The target was large ribosomal subunit protein uL22 from Thermosynechococcus vestitus.

Target sequence (residues cited without a prefix): MVSTSSPTARACAKYVRMSPHKVRRVLDQLRGRTYRDALIMLRFMPYRACEPITKVLRSAAANATHNLGLDPATLVISQAYADQGPCLKRFRPRAQGRAYQIRKPTCHITIAVAPQNTADES

Starting antibody Fv (heavy chain H: and light chain L:, each numbered sequentially): VH: EVQLVQSGAEVKKPGSSVKVSCKASGGIFILIGLSWVRQAPGQGLEWMGGIDPLFETINYAQKFQGRVTITADESTSTAYMELSSLRSEDTAVYYCARQTGDYSYGIESWGQGTLVTVSS VL: NFMLTQPHSVSESPGKTVTISCTRSSGSIARHGVYWYQQRPGSAPTTVIYRNTNRPSGVPDRFSGSIDSSSNSASLTISGLKTEDEADYYCQSGDYRLRLAVFGGGTKLTVL

Predicted complex (target, then binder):
Amino acid sequence: MVSTSSPTARACAKYVRMSPHKVRRVLDQLRGRTYRDALIMLRFMPYRACEPITKVLRSAAANATHNLGLDPATLVISQAYADQGPCLKRFRPRAQGRAYQIRKPTCHITIAVAPQNTADES
Amino acid sequence: EVQLVQSGAEVKKPGSSVKVSCKASGGIFILIGLSWVRQAPGQGLEWMGGIDPLFETINYAQKFQGRVTITADESTSTAYMELSSLRSEDTAVYYCARQTGDYSYGIESWGQGTLVTVSS
Amino acid sequence: NFMLTQPHSVSESPGKTVTISCTRSSGSIARHGVYWYQQRPGSAPTTVIYRNTNRPSGVPDRFSGSIDSSSNSASLTISGLKTEDEADYYCQSGDYRLRLAVFGGGTKLTVL
Repeated sequence: MVSTSSPTARACAKYVRMSPHKVRRVLDQLRGRTYRDALIMLRFMPYRACEPITKVLRSAAANATHNLGLDPATLVISQAYADQGPCLKRFRPRAQGRAYQIRKPTCHITIAVAPQNTADES
Repeated sequence: EVQLVQSGAEVKKPGSSVKVSCKASGGIFILIGLSWVRQAPGQGLEWMGGIDPLFETINYAQKFQGRVTITADESTSTAYMELSSLRSEDTAVYYCARQTGDYSYGIESWGQGTLVTVSS
Repeated sequence: NFMLTQPHSVSESPGKTVTISCTRSSGSIARHGVYWYQQRPGSAPTTVIYRNTNRPSGVPDRFSGSIDSSSNSASLTISGLKTEDEADYYCQSGDYRLRLAVFGGGTKLTVL
């Protein structure tokens, strides 16, 4: 069988205190970009989700360089997704002395990186 | 175009420390990776270490590990190299240099150099 | 770690072509990239070749770089030599896995 996949490296952050929807909005823009371009985008995008996403992205790239010996300059984002995590249940006092339940969403962020096919440099 | 301007020449005694600054202008600082390279009189170029603010990496040559500290201050667009426990053989011109963005530690452009003289 | 070996000096007449070699002791020279720097006396170095073969803006096209994977070496070739090309030339390569860079010992080019 000749079917092969590029080596990949991944990282995951679990129980991030953000809705999966807000995180997916950022992740969808990263998919297919180079590692460098993704870091630049995350640095200048005005979303709170960029900080945890950047941490996961750096971890995935570190796994690629340290564990697989991959050249960071060749890395592209092959997968970027968020799974829904458990909701954290809170009670918030109301102005009239009544409490009500608030659900605080969480998610799990997964990012995978793989090398571009750039084997011929000469 | 990014320009690198280094602090002025210094004369130091053995056993002391020196901190050379490198101000980067004409670009976005987080996109500017920097290497520190020294050259003793009549000698070749020697890589000391480097910093990349975008990737949040700092690396040191083994020869200088434990004596060199490289830092950066984004708010002032300035990087610093501090070399401690100075010896007479540390007399050299110290360059900051802009790395290429390809992780190879290659250099696109060079600062003007800072002469550090270590003498008693 | 690795070393980069250059000839100590080379010389050639104006208008001719010179080639300066740079041999890497371990690890593939092609995979890690090679850079060439020119340094005139009393001046900071300037980059004349980046990533094996590319010229920065402002570097004349008579400067060229090449890689020979079989000998694990790089070469800087300067054609149409001018007296202003008289300088020290350094090769440099890195290793992204070891997170370090190494310079060659330098080559003094004399234009006679």

All structures and effects on binding described here were computed by a prediction model, and none was measured in the laboratory.

The first candidate carried L:R99→Q in CDR-L3, replacing an arginine that hydrogen-bonded to target H66. Predicted binding was essentially unchanged, and the starting design remained the running best. The glutamine made no lasting contact, while new interactions appeared elsewhere, including a salt bridge from L:R51 to D71. The bond to H66 therefore seemed dispensable.

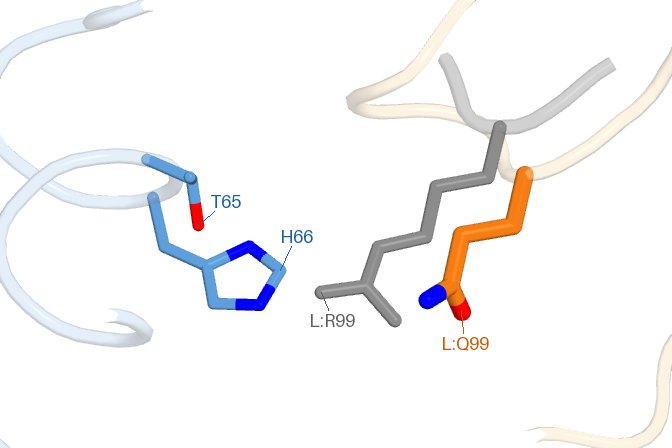
L:R99→Q beside target T65 and H66, with the old side chain in gray, the new one in orange and target residues in blue. The close-ups each come from a single predicted structure, whose polar contacts are dashed; the text counts only contacts that most of the models share.

The mutation L:R31→H changed a CDR-L1 residue that only grazed E121. The calculation showed no clear preference, and the mutation was not kept. The histidine had no steady partner, and the binder shifted so that L:R99 lay against P72. The arginine had probably contributed little.

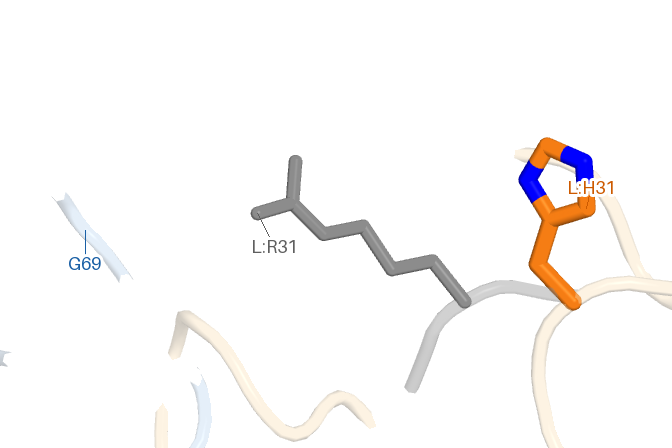
L:R31→H shown with target G69.

In CDR-H3, H:Y103→W enlarged an aromatic residue that rested on A73. This candidate was predicted to bind worse and was dropped. The tryptophan reached Y35, P72 and A73, but the binder moved, separating H:F55 from Y35 and breaking the salt bridge between H:E56 and R58. These CDR-H2 losses may have outweighed the added contacts.

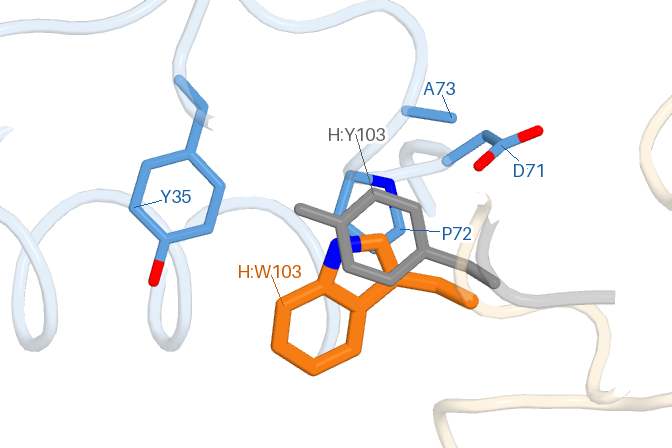
H:Y103→W among target Y35, D71, P72 and A73.

H:Y103→W was then paired with L:R31→K, altering both the tyrosine on A73 and the arginine near E121. The modelled interface neither improved nor deteriorated, leaving the running best in place. In a shifted pose, the tryptophan met A73, T74 and Q116, while the lysine made no stable contact. New CDR-L3 hydrogen bonds to N117 and the T65 backbone possibly offset the loss of packing between H:F55 and L39.

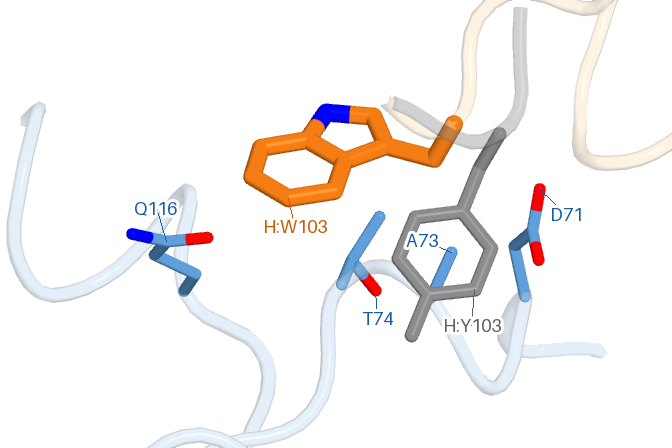
H:Y103→W with target D71, A73, T74 and Q116, the old binder superimposed on the new pose.

The next candidate combined H:Y103→S, L:Y96→F and L:R99→Q. Beforehand, H:Y103 touched A73, L:Y96 in CDR-L3 lay against D71 and P72, and L:R99 bonded to target H66. The modelled interface improved, and this became the running best. With the binder repositioned, the serine hydrogen-bonded to D71, the phenylalanine covered L70 as well as D71 and P72, and the glutamine had no regular partner. A ring without a hydroxyl may suit the nonpolar parts of this target loop, although no single mutation could be credited.

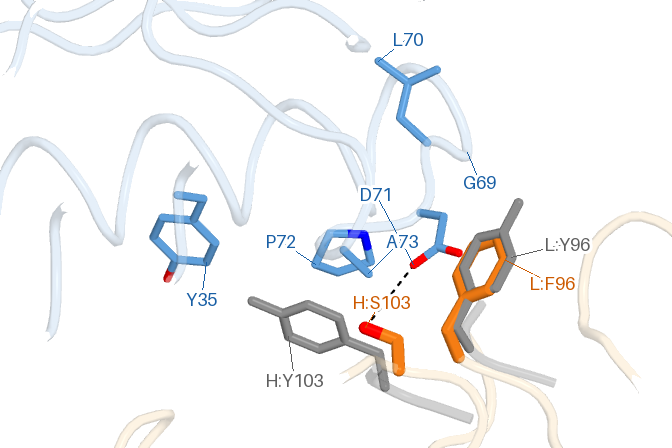
L:Y96→F and H:Y103→S with target Y35 and the stretch from G69 to A73.

L:A30→R in CDR-L1 was tested with L:R51→Y in CDR-L2. The alanine had no persistent contact, whereas L:R51 formed a salt bridge with D71 in the running best. The pair was disfavored by the calculation and discarded. Neither new residue engaged the target, and CDR-L3 lost its packing against P72 and G69. Removing the positive charge opposite D71 was a plausible cause, but it was not tested alone.

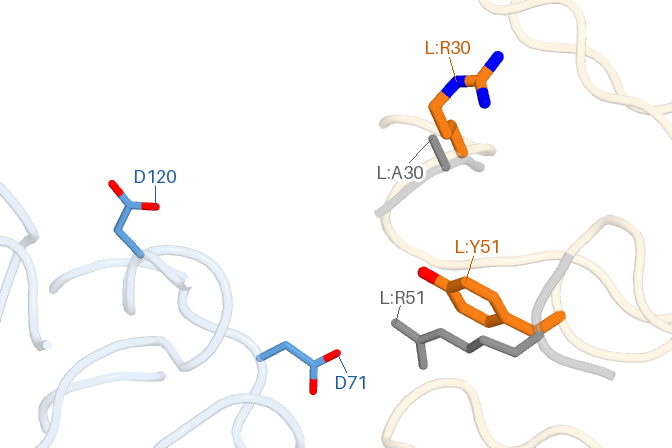
L:R51→Y and L:A30→R with target D71 and D120.

H:S104→Q in CDR-H3, L:P56→A in CDR-L2 and L:L98→R in CDR-L3 all replaced residues lacking steady target contacts. Together they were predicted to diminish binding, and none was retained. The replacements did not engage the target either. H:S103 lost its bond to D71 and L:R97 left G69, while heavy-chain packing appeared at F44 and R36. The effect was presumably indirect, and the contacts did not identify its source.

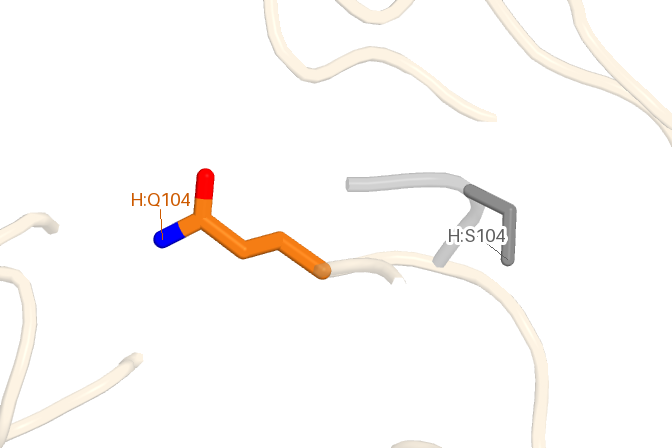
H:S104→Q with the old binder overlaid on the new pose and no target residue near enough to draw.

H:I30→D placed a negative charge in CDR-H1, where isoleucine leaned on R43 and F44. The modelled interface probably deteriorated, so the running best stood. The aspartate formed a salt bridge with R43, but the pose changed, H:L31 moved from I40 to F44, and hydrogen bonds from H:F55 to R58 and from H:S103 to D71 disappeared. The new charge pair apparently did not repay this rearrangement.

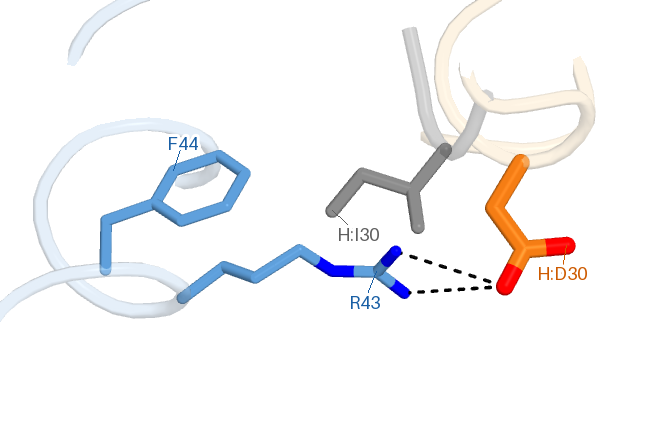
H:I30→D next to target R43 and F44.

Another candidate joined H:I30→A to the CDR-H3 mutations H:G101→D and H:S103→G. The original residues respectively touched R43 and F44, made a backbone hydrogen bond to R36, and bonded to D71. It was expected, with some doubt, to be a weaker binder and was set aside. The aspartate kept the backbone bond and added packing and a salt bridge with R36, but the alanine reached only R43 and the glycine lost D71. L:F96 also left L70. Shortening two side chains may have cost more than the aspartate supplied.

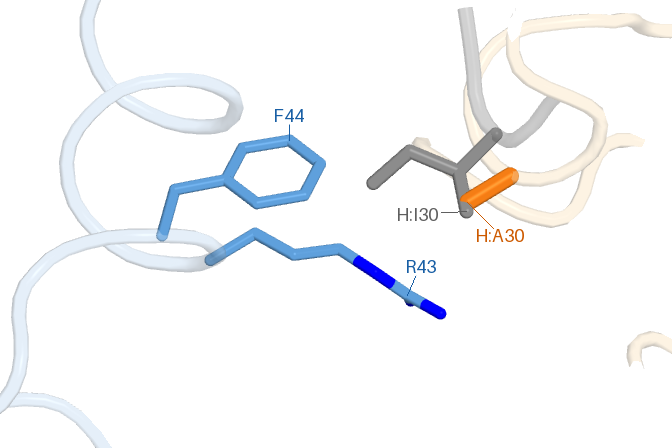
H:I30→A next to target R43 and F44.

H:S103→H exchanged the serine bonded to D71 for a small aromatic ring. This mutation was predicted to boost binding and entered the running best. The histidine packed against P72 in place of the hydrogen bond, with no other contact changes. Covering the nonpolar proline ring thus appeared more valuable in this setting than the polar link to D71.

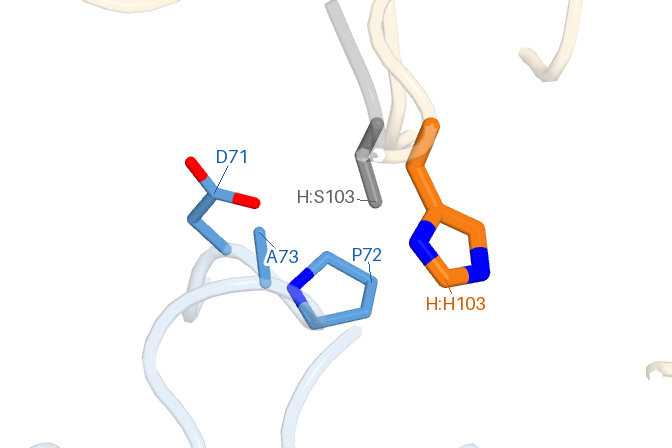
H:S103→H alongside target D71, P72 and A73.

H:I30→D was next combined with L:F96→N, replacing the isoleucine on R43 and F44 and the phenylalanine on L70, D71 and P72. The candidate was predicted to bind far worse and was rejected. The aspartate again paired with R43, while the asparagine touched D71 and T74 but neither L70 nor P72. As the binder shifted, H:L31 left I40, H:H103 left P72, and framework residue H:E74 lost its salt bridge to R43. Removing hydrophobic side chains from two separate patches at once likely accounted for the size of the effect.

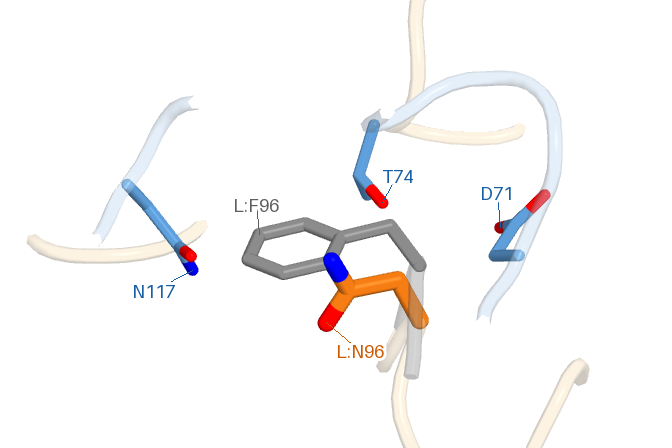
L:F96→N with target D71, T74 and N117, the old binder superimposed on the new pose.

H:H103→S and H:S104→L changed the histidine on P72 and the adjacent serine, which had no steady contact. The calculation favored this pair, making it the running best. The leucine took over P72, and the restored serine merely brushed A73. In the adjusted pose, H:F55 also reached P72, H:L54 packed against R36, and H:D52 formed a salt bridge with R36. Because serine at H:103 had earlier fared worse than histidine, the leucine was the likelier source of the gain, perhaps by giving the proline a more hydrophobic partner.

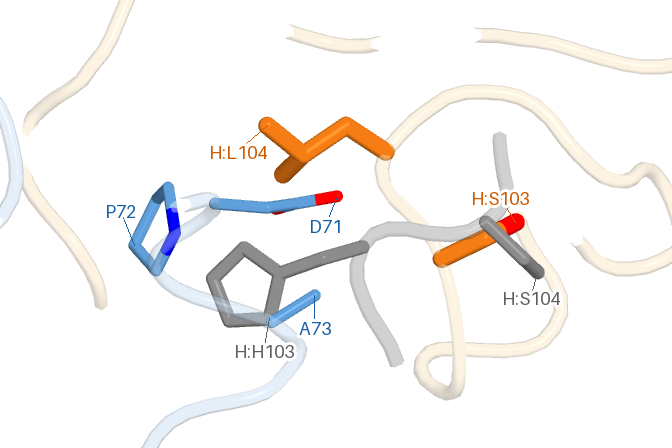
H:H103→S and H:S104→L with target D71, P72 and A73, the old binder overlaid on the new pose.

H:G101→N was introduced with L:G33→H in CDR-L1. The heavy-chain glycine made a backbone hydrogen bond to R36, and the light-chain glycine had no lasting contact. Expected binding stayed about level, and neither mutation was adopted. The asparagine lay against R36 and hydrogen-bonded to it, and the histidine touched A119. Loss of the salt bridge between H:E74 and R43 may have cancelled these and other additions.

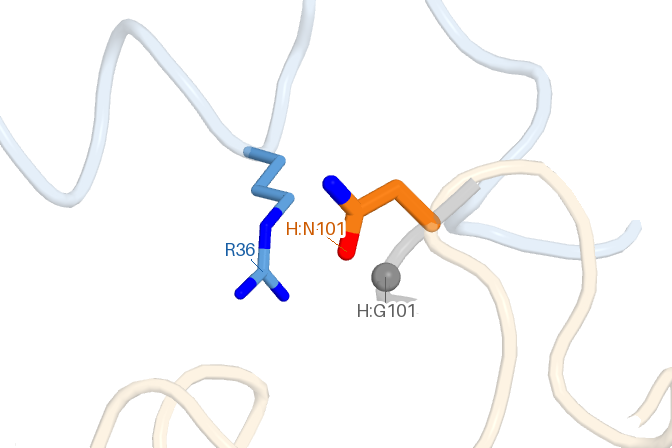
H:G101→N beside target R36.

H:G101→N was also tried with H:I30→A, changing the glycine bonded to R36 and an isoleucine that by now only skimmed R43. The modelled interface deteriorated, and the running best was unchanged. The asparagine engaged R36 as before and the alanine touched R43, but the binder moved, taking H:F55 off P72 and A73 and breaking the salt bridge from H:D52 to R36. The isoleucine may have helped to set the pose despite its marginal contact, although its role was not isolated.

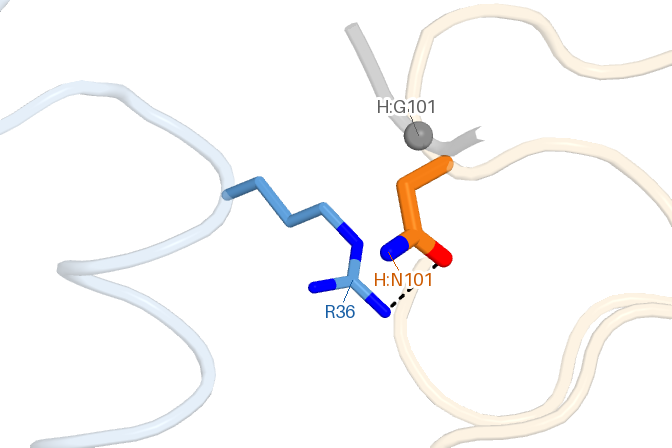
H:G101→N and target R36 in a close view of this candidate.

In CDR-H2, H:L54→F replaced a leucine that sat against the helical residues R36, L39 and I40 and made a backbone hydrogen bond to R58. The mutation was strongly disfavored by the calculation and was not carried forward. The binder could no longer be placed reliably, so no new contacts could be assigned. The rigid, larger ring was probably too bulky for this site.

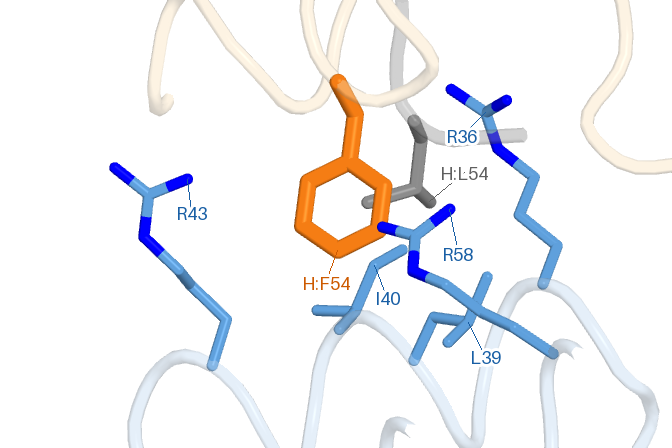
H:L54→F among target R36, L39, I40, R43 and R58.

H:L54→I substituted an isomer for the same leucine on R36, L39 and I40. This candidate was predicted to bind about equally well, and leucine was retained. Isoleucine preserved that packing and the backbone bond to R58. Backbone hydrogen bonds from H:I30 and H:P53 to R43 appeared as the H:E74 salt bridge was lost. The site seemed to tolerate different branching at the same volume.

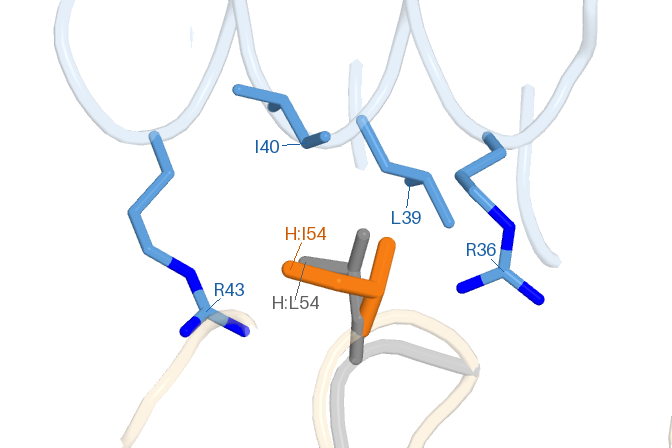
H:L54→I among target R36, L39, I40 and R43.

L:F96→K put a flexible, positively charged side chain where phenylalanine spanned G69, L70, D71 and P72. The result was expected to be a weaker binder and was not kept. The lysine made only glancing contact with D71 and E121, without a salt bridge to either. The pose shifted, H:F55 left P72, and both H:D52 and H:G101 lost their bonds to R36. Despite containing an aspartate, this loop appeared to prefer a broad nonpolar face at L:96 to an opposite charge.

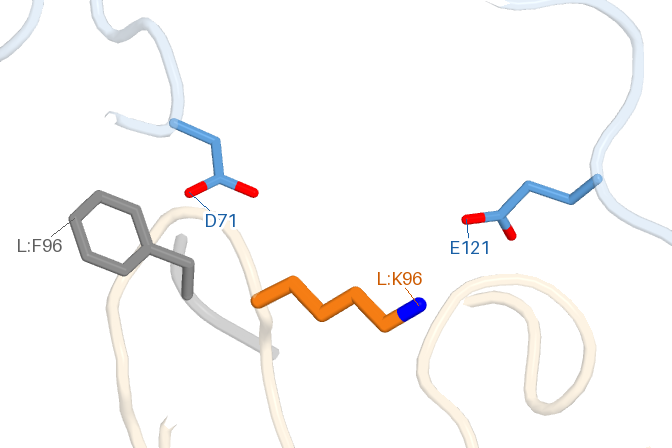
L:F96→K with target D71 and E121, the old binder superimposed on the new pose.

The best design overall carried H:Y103→S, H:S104→L, L:Y96→F and L:R99→Q. It was predicted to bind far better than the starting antibody, and its interface was modelled with confidence.

Final sequence: VH: EVQLVQSGAEVKKPGSSVKVSCKASGGIFILIGLSWVRQAPGQGLEWMGGIDPLFETINYAQKFQGRVTITADESTSTAYMELSSLRSEDTAVYYCARQTGDSLYGIESWGQGTLVTVSS VL: NFMLTQPHSVSESPGKTVTISCTRSSGSIARHGVYWYQQRPGSAPTTVIYRNTNRPSGVPDRFSGSIDSSSNSASLTISGLKTEDEADYYCQSGDFRLQLAVFGGGTKLTVL

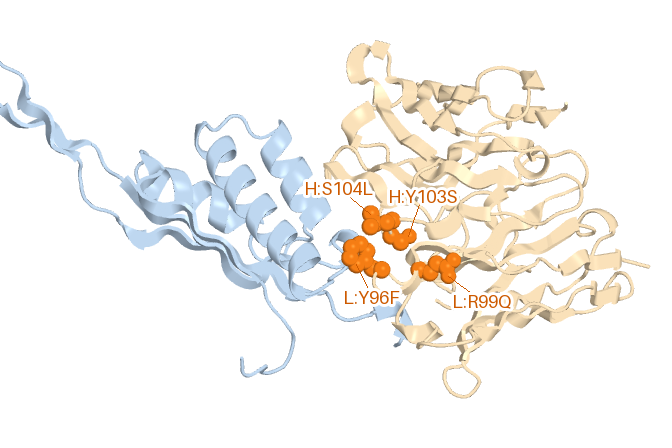
The whole final complex, with the target in pale blue, the binder in pale orange and side chains that differ from the start as orange spheres.

Overall, the predictions favored hydrophobic coverage of two neighboring parts of the target. On the helical surface, H:L31 covered I40, a medium-sized aliphatic residue at H:54 (leucine or isoleucine) met R36, L39 and I40, and aromatic H:F55 reached from Y35, R36 and L39 across to P72 and A73. Along the stretch from G69 to P72, the preferred arrangement was phenylalanine at L:96 and leucine at H:104, with a small serine at H:103. Acidic H:D52, H:E56 and H:E74 complemented R36, R58 and R43 respectively, and backbone hydrogen bonds tied H:G101 to R36 and H:L54 to R58.

The predictions argued against a bulky aromatic at H:54, a strongly polar or charged residue at L:96 and, less firmly, aspartate or alanine in place of H:I30. Tryptophan at H:103 offered no advantage, while the arginines at L:31 and L:99 were replaceable. An added salt bridge or hydrogen bond was generally not favored when it came at the expense of existing packing on I40 or around P72.